Editing a nanobody against a bacterial CENP-V/GFA domain-containing protein

Target, a bacterial CENP-V/GFA domain-containing protein: MSADQIYTGSCLCGGIRYEIHGEIGPVLLCHCQRCRKANGTAYASNAPIKVSDFRITQGEHLLKKYSSTETTTRCFCSECAAPIISIKTDTPDLYRLRIGTLDTPLQQKPTQHIFVGSKAEWETICDDLPQYDTRP

Starting nanobody, numbered sequentially along the chain: EVQLVESGGGLVQAGGSLRLSCAASGFTFSAYAMYWYRQAPGKEREWVAAISLLGRTDYADSVKGRFTISRDNSKNTVYLQMNSLKPEDTAVYYCNVYVLFEGEPAEDYWGQGTQVTVSS

This is the structural model for those sequences.
């Protein structure tokens, strides 16, 4: 029955709307400097989804792409700046969803902190989740 | 309360034109994309046109080149100019917005609709 799950989400202005027809993978909290700058936050809350499960239902022409490295492209709403997904060349079958843009409630919780070696000095991690300087 | 009030529908001969209006209130109009949908008898509601907050537009293939969506943020109004109307454009036309209020899920809001009838 998990294959029948449909999640919906949107950017802040409602101009981009999307659906995910399938599972959302484990939620990771990424403290890398690029994630902090791209989102304007202490860390990014990302989860992998299959490219084949992701569908933009409104506003595909509003989705802007920025290739921040040779291997990473970040996709966001060109009008309200909401980040939606990032794409990495080494995992071409996956998007990394910015789970804060979901409109459907997500049941799973974060599983780990990655790139804690780049953690903002003004942020304190108060949970007991595993922490990795880069990756496990 | 979000309110969307469509007007400008009516009966028109094929090849004719109509201009629909949607007066919006209850949210910050200039911060949201606006949409037109339509529903013909016995059919599912289908998307017709969209306009972003900065005025970028998109259209269903069936109406491209014939319909034009526009907005006037000073009047909180979105418009649909419908030219070269065909009998298959006969439907109730709905204005739509997807709005987020703090503490609540984002939701679709719909007007009551305005009837467009195109006679052959």
């Amino acid at each position: 029955m998990s294959a029948d799950q449909i999640y919906t989400g949107s950017c802040l202005c409602g101009g981009i709307r999307y659906e995910i027809h399938g599972e959302i993978g484990p939620v990771l909290l990424c403290h890398c400097q690029r994630c902090r700058k791209a989102n304007g936050t202490a860390y990014a809350s990302n989860a992998p989804i299959k490219v084949s499960d992701f569908r933009i239902t409104q506003g595909e022409h509003l989705l802007k792409k920025y290739s921040s490295t040779e291997t990473t492209t970040r996709c966001f709403c060109s009008e309200c700046a909401a980040p939606i997904i990032s794409i990495k060349t080494d995992t071409p079958d996956l998007y990394r969803l910015r789970i804060g843009t979901l409109d459907t409630p997500l049941q799973q919780k974060p599983t780990q902190h990655i790139f804690v070696g780049s953690k903002a000095e003004w942020e304190t991690i108060c949970d007991d989740l595993p922490q990795y300087d880069t990756r496990p | 309360e979000v309110q969307l009030v469509e007007s400008g529908g009516g009966l028109v001969q094929a090849g004719g034109s109509l201009r629909l209006s949607c007066a919006a209130s209850g949210f910050t109009f200039s911060a949201y994309a606006m949409y037109w949908y339509r529903q013909a008898p016995g059919k599912e509601r289908e998307w017709v046109a969209a306009i972003s907050l900065l005025g970028r537009t998109d259209y269903a293939d069936s109406v491209k080149g014939r319909f034009t969506i526009s907005r006037d943020n000073s009047k909180n109004t979105v418009y649909l100019q419908m030219n070269s109307l065909k009998p298959e454009d006969t439907a109730v036309y709905y204005c739509n917005v997807y709005v987020l209020f703090e503490g609540e899920p984002a939701e679709d809001y719909w007007g009551q609709g305005t009837q467009v009838t195109v006679s052959s």

All structures and binding outcomes here are predictions, with no experimental measurements behind them.

1. The candidate with S52Y and L53F has far lower predicted affinity than the starting design. In CDR2, S52 hydrogen-bonds to target E79 and rests against target L62, while L53 touches target C13 and E79. With two aromatic rings there, the nanobody cannot be placed reliably. Crowding is plausible, though neither edit can be blamed alone.

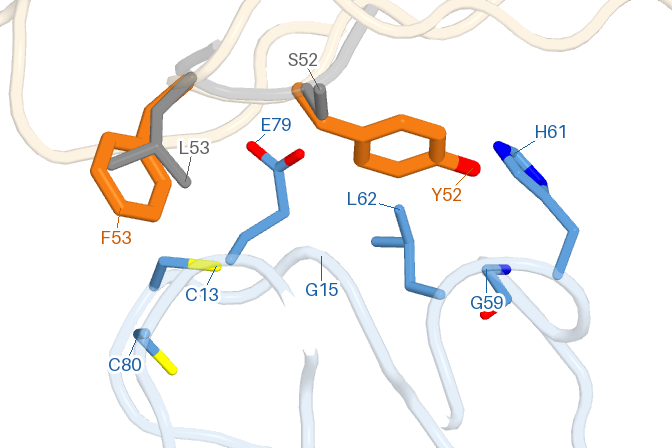
S52Y and L53F near target C13, L62 and E79, with old side chains gray, new ones orange and target residues blue. Each close-up shows one of several predicted models, with close polar atoms joined by dashes; only those that persist from model to model count as bonds in the text.

2. Y35N with L54N: a predicted improvement on the running best. In CDR1, N35 hydrogen-bonds to target Q58, replacing tyrosine's packing there and its bond to the target G14 backbone. In CDR2, N54 adds a side-chain hydrogen bond to target E79, which also gains a salt bridge from binder R56 but loses a backbone bond from binder L53. Polar groups may suit these polar partners, and both edits are carried forward.

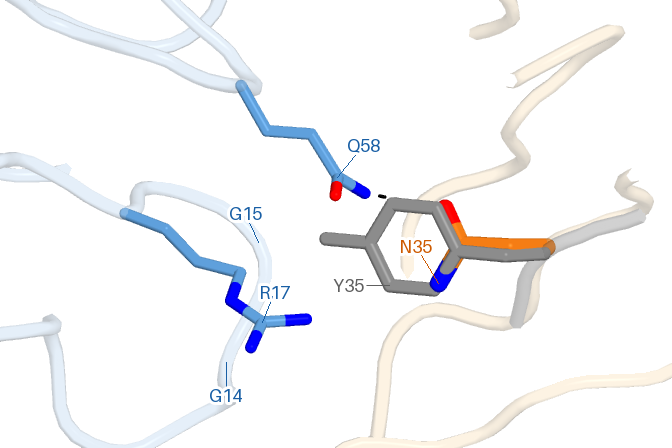
Y35N with target G14, G15, R17 and Q58.

3. Next comes S52Q, and predicted binding worsens greatly. Serine fits against target L62 and E79 while hydrogen-bonding to the latter, whereas glutamine yields no dependable bound arrangement. Since glutamine can also donate hydrogen bonds, its extra length is the likelier problem.

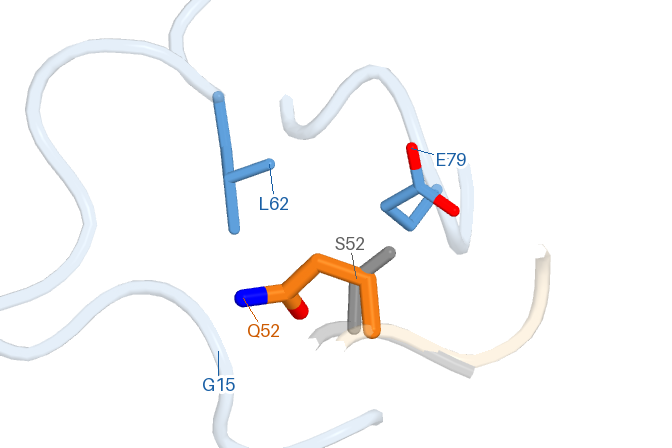
S52Q with target G15, L62 and E79.

4. With Y98L, the modelled interface is about as good as that of the running best. The CDR3 tyrosine lies against target S10, R17 and D103 and hydrogen-bonds to the last. Leucine touches target G14 and R17, while binder N96 gains a hydrogen bond to that arginine. Gains and losses may cancel, and Y98 stays.

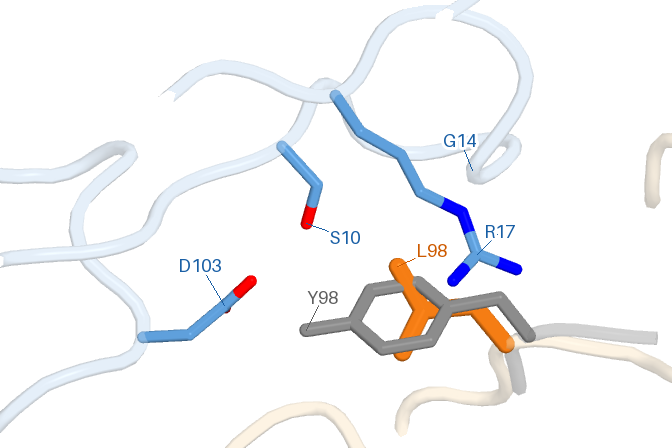
Y98L with target S10, G14, R17 and D103.

5. The Y32W and L53F candidate has lower computed affinity than the running best. Both positions still touch target C13, and F53 keeps leucine's contact with target E79. The larger side chains find no new partners, and the contacts do not explain the decline.

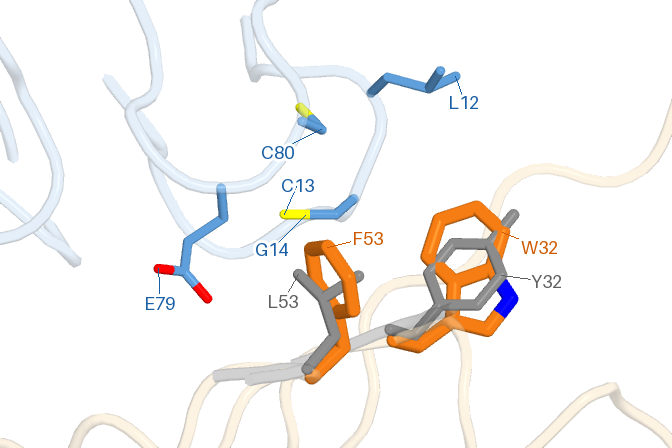
Y32W and L53F with target L12, C13 and E79.

6. D58Y: a large predicted regression from the running best. The CDR2 aspartate sits against H61 in a target helix, but with tyrosine no convincing complex emerges. A short, acidic side chain may suit the histidine better than a bulky ring does.

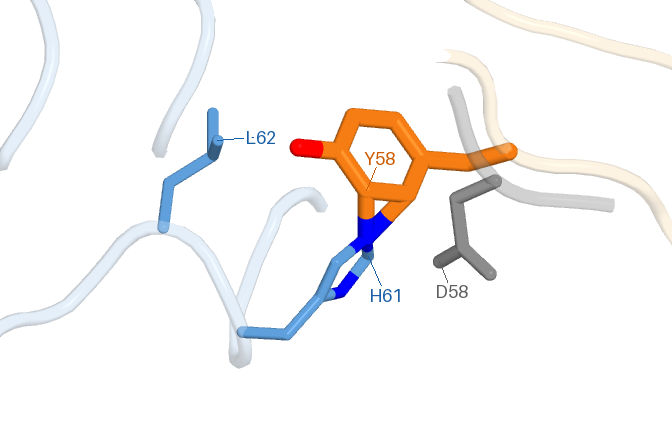
D58Y with target H61 and L62.

7. The edit here is D108Y, and modelled binding worsens sharply. The CDR3 aspartate forms a salt bridge with R17 on a target strand. Tyrosine still lies against that arginine but carries no charge, which suggests that packing cannot replace the ion pair.

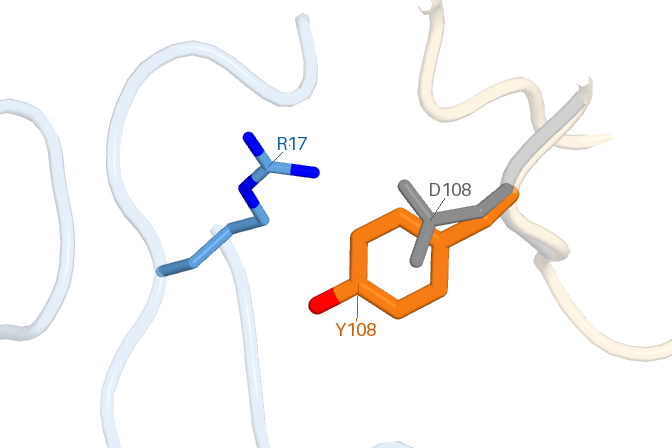
D108Y with target R17.

8. The predicted interface for Y32D is far worse than that of the running best. The CDR1 tyrosine covers C13 in a target loop, and with aspartate the nanobody has no well-defined placement. A small, charged group is probably a poor match for the fairly nonpolar cysteine.

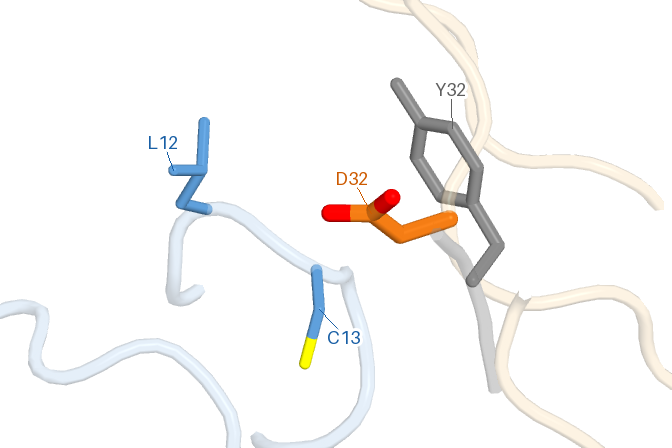
Y32D with target L12 and C13.

9. For N35L with Y98I, expected affinity is lower than that of the running best. L35 touches target R17 and Q58 but cannot make asparagine's hydrogen bond. I98 keeps only target R17 among tyrosine's partners. Binder W47, N96 and L100 gain contacts with target Q58, R17 and L12, respectively, apparently without compensating. The earlier tolerance of Y98L casts suspicion on N35L, but isoleucine has a different shape, so the cause remains open.

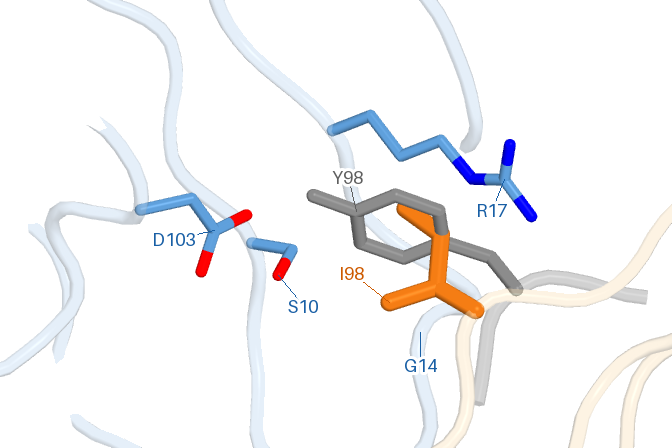
Y98I with target S10, G14, R17 and D103.

10. L53R with N54R: a computed improvement on the running best. R53 gives up leucine's contact with target C13 and hydrogen-bonds to the target E79 backbone. R54 bonds to the target S78 backbone and forms a salt bridge with target E79, while binder R56 loses its own. Long, positive side chains seem well matched to this loop's acid and backbone carbonyls. Both edits are kept, with their separate contributions unknown.

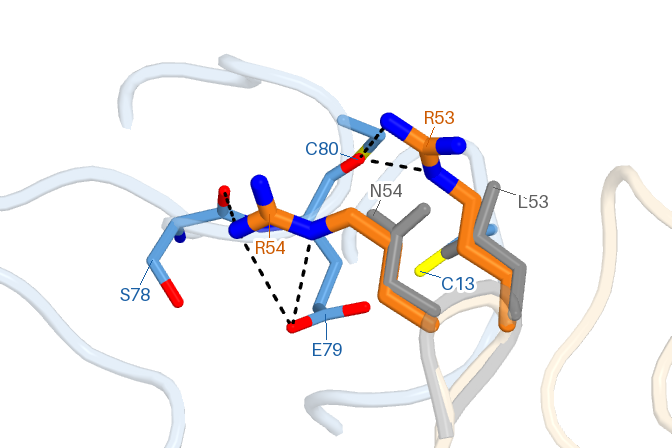
L53R and N54R with target C13, S78 and E79.

11. Now Y32F and R56G are combined, and predicted binding falls steeply. F32 preserves the contact with target C13. R56 lies along target H61 and L62 and hydrogen-bonds to target S78 and the target H61 backbone, whereas glycine only grazes the histidine. Losing arginine's reach is the more visible explanation, although the missing tyrosine hydroxyl could also matter.

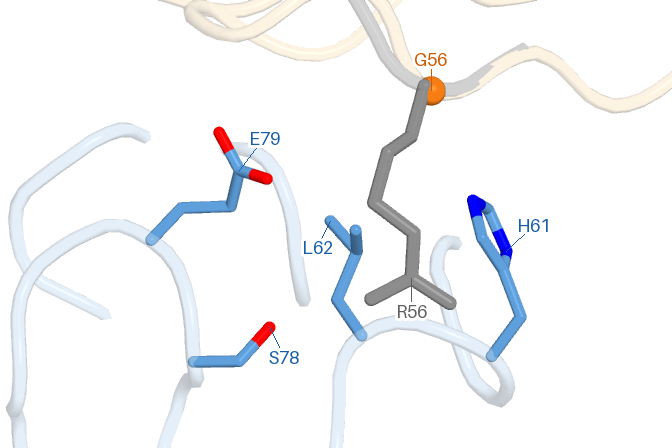
R56G with target H61, L62, S78 and E79.

12. With D58P, the computed interface is much worse than that of the running best. Proline touches target H61 as aspartate does, so the contacts alone give no reason. Lost charge, shared with D58Y, or a constrained backbone could be responsible.

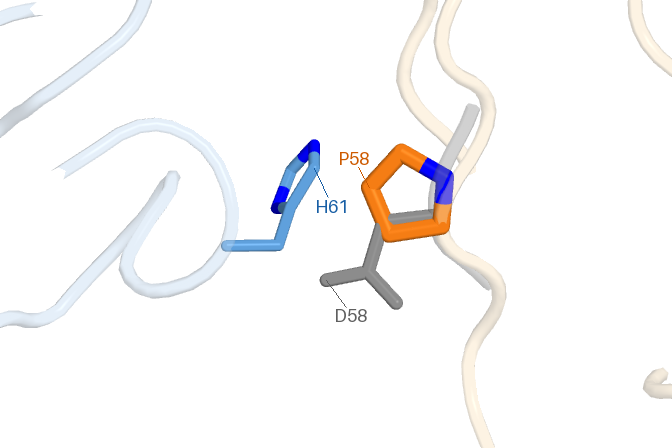
D58P with target H61.

13. The candidate carrying A33T and R54Y has lower predicted affinity than the running best. In CDR1, T33 keeps the backbone-to-backbone bond with target C13 and adds contact with target G15. Y54 loses the salt bridge to target E79 and the bond to the target S78 backbone. Binder R56 regains its bridge to target E79, but binder R53 loses its bond there. Disruption of this polar network may outweigh the added packing.

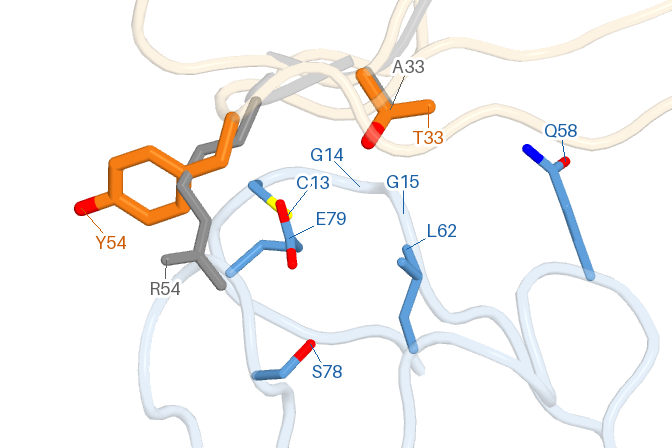
A33T and R54Y with target C13, G15, S78 and E79.

14. R56N with L100W: a modelled regression from the running best. N56 hydrogen-bonds to target E79 but abandons arginine's contacts with target H61, L62 and S78. In CDR3, W100 settles against target L12, which leucine only brushes. As with R56G, shortening the arginine may be the cost, though neither candidate isolates it.

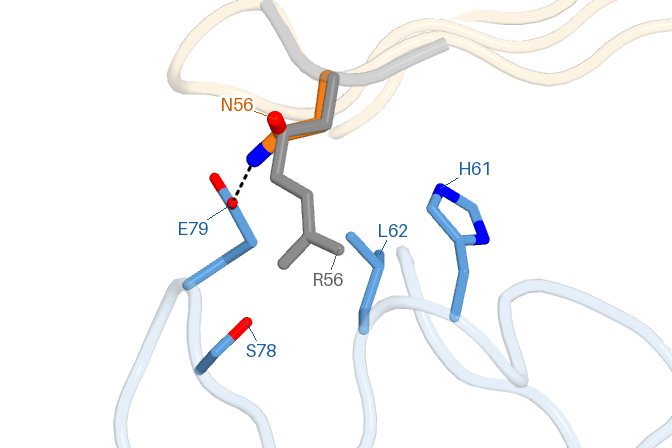
R56N with target H61, L62, S78 and E79.

15. Y32G and R53L come next, and expected binding worsens greatly. Glycine all but loses tyrosine's contact with target C13. L53 touches that cysteine again but drops the bond to the target E79 backbone, and binder Y98 loses its packing against target D103. Taken with Y32D, this suggests that the ring at binder position 32 matters.

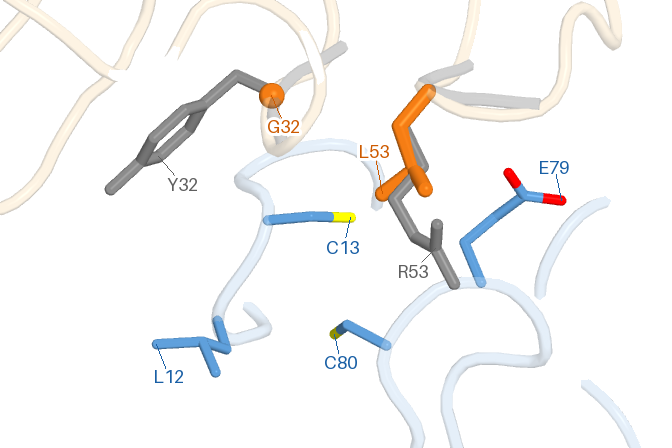
Y32G and R53L with target L12, C13 and E79.

16. The predicted interface for A50T with S52G is worse than that of the running best. In CDR2, A50 has no stable partner, and threonine only skims target G15, Q58 and L62. G52 loses serine's hydrogen bond to target E79, and binder R54 loses its salt bridge. Binder W47, R53 and D58 gain contacts with target Q58, E79 and G59, respectively, seemingly too little in exchange. Serine may help hold the glutamate in place.

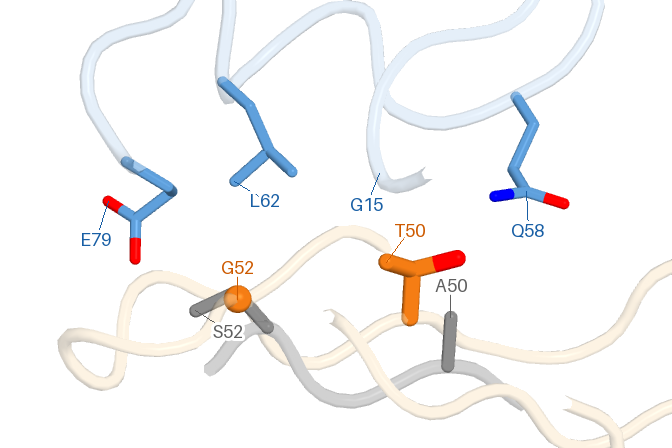
A50T and S52G with target G15, Q58, L62 and E79.

17. The A106Q candidate has higher predicted affinity than the running best. The CDR3 alanine scarcely reaches target D103, whereas glutamine hydrogen-bonds to target S10 and the target L12 backbone. Binder Y37 loses a hydrogen bond to target Q58, and binder Y98 its packing against target D103. The longer amide's new bonds appear to outweigh these losses, and the edit is kept.

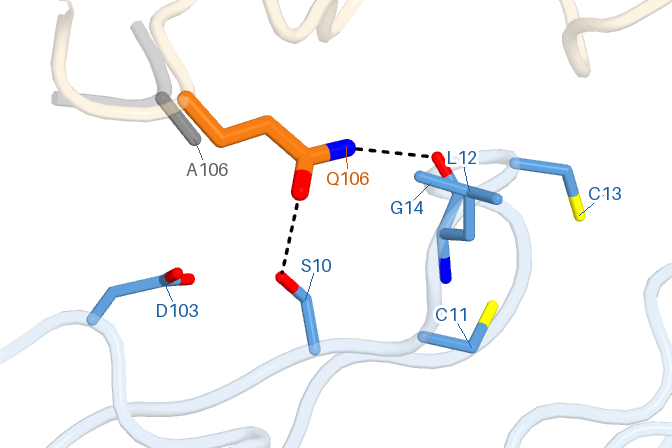
A106Q with target S10, L12 and D103.

18. With T57P, the modelled interface is roughly equal to that of the running best. Threonine and proline both make only glancing contact with target H61, so this CDR2 position probably contributes little. T57 stays.

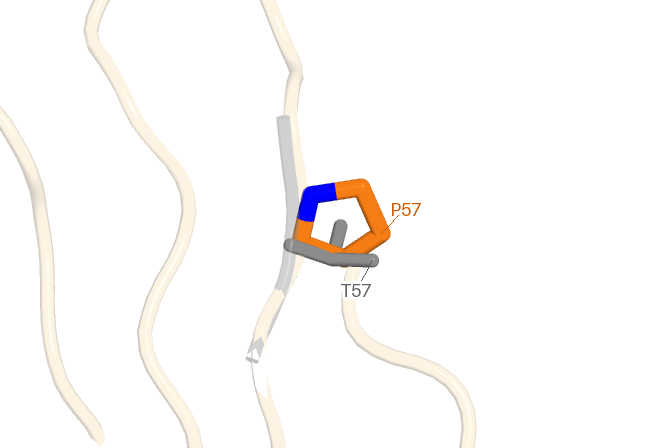
T57P, with no target residue close enough to be drawn.

The best design overall carries Y35N, L53R, L54R (by way of L54N) and A106Q. It is predicted to bind far better than the starting nanobody, with moderate confidence in the modelled interface.

Final nanobody: EVQLVESGGGLVQAGGSLRLSCAASGFTFSAYAMNWYRQAPGKEREWVAAISRRGRTDYADSVKGRFTISRDNSKNTVYLQMNSLKPEDTAVYYCNVYVLFEGEPQEDYWGQGTQVTVSS

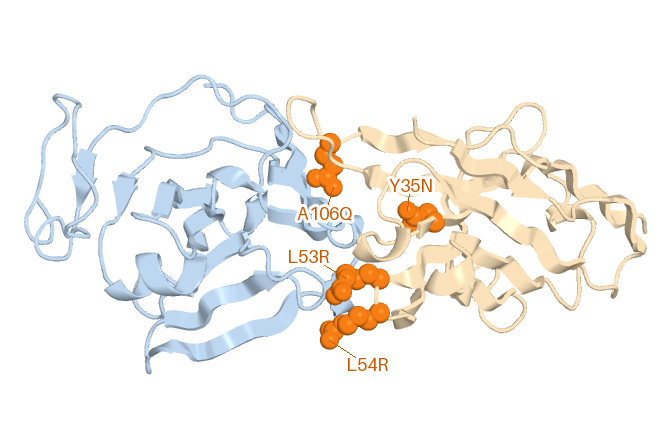
The final complex, with the target pale blue, the binder pale orange and the side chains that differ from the start as orange spheres.

Against this target, the predictions favor hydrogen-bond donors and positive charge around target S78 and E79, supplied by a small serine at binder position 52 and arginines at 53 and 54. At target C13, they favor the ring of binder Y32 alongside a backbone bond from binder A33. Target H61 and L62 are best met by the binder's short, acidic D58 and long R56, and target R17 by the negative charge of binder D108. Amides at binder positions 35 and 106 supply hydrogen bonds, the first to target Q58 and the second to target S10 and L12. Binder position 98 accepts either tyrosine or leucine.

The predictions argue against enlarging binder S52, removing the ring at position 32, or replacing the acids at 58 and 108 with the uncharged residues tried. Shortening binder R56 also looks unfavorable, although that lesson, like the preferences at 35, 53 and 54, rests on paired edits.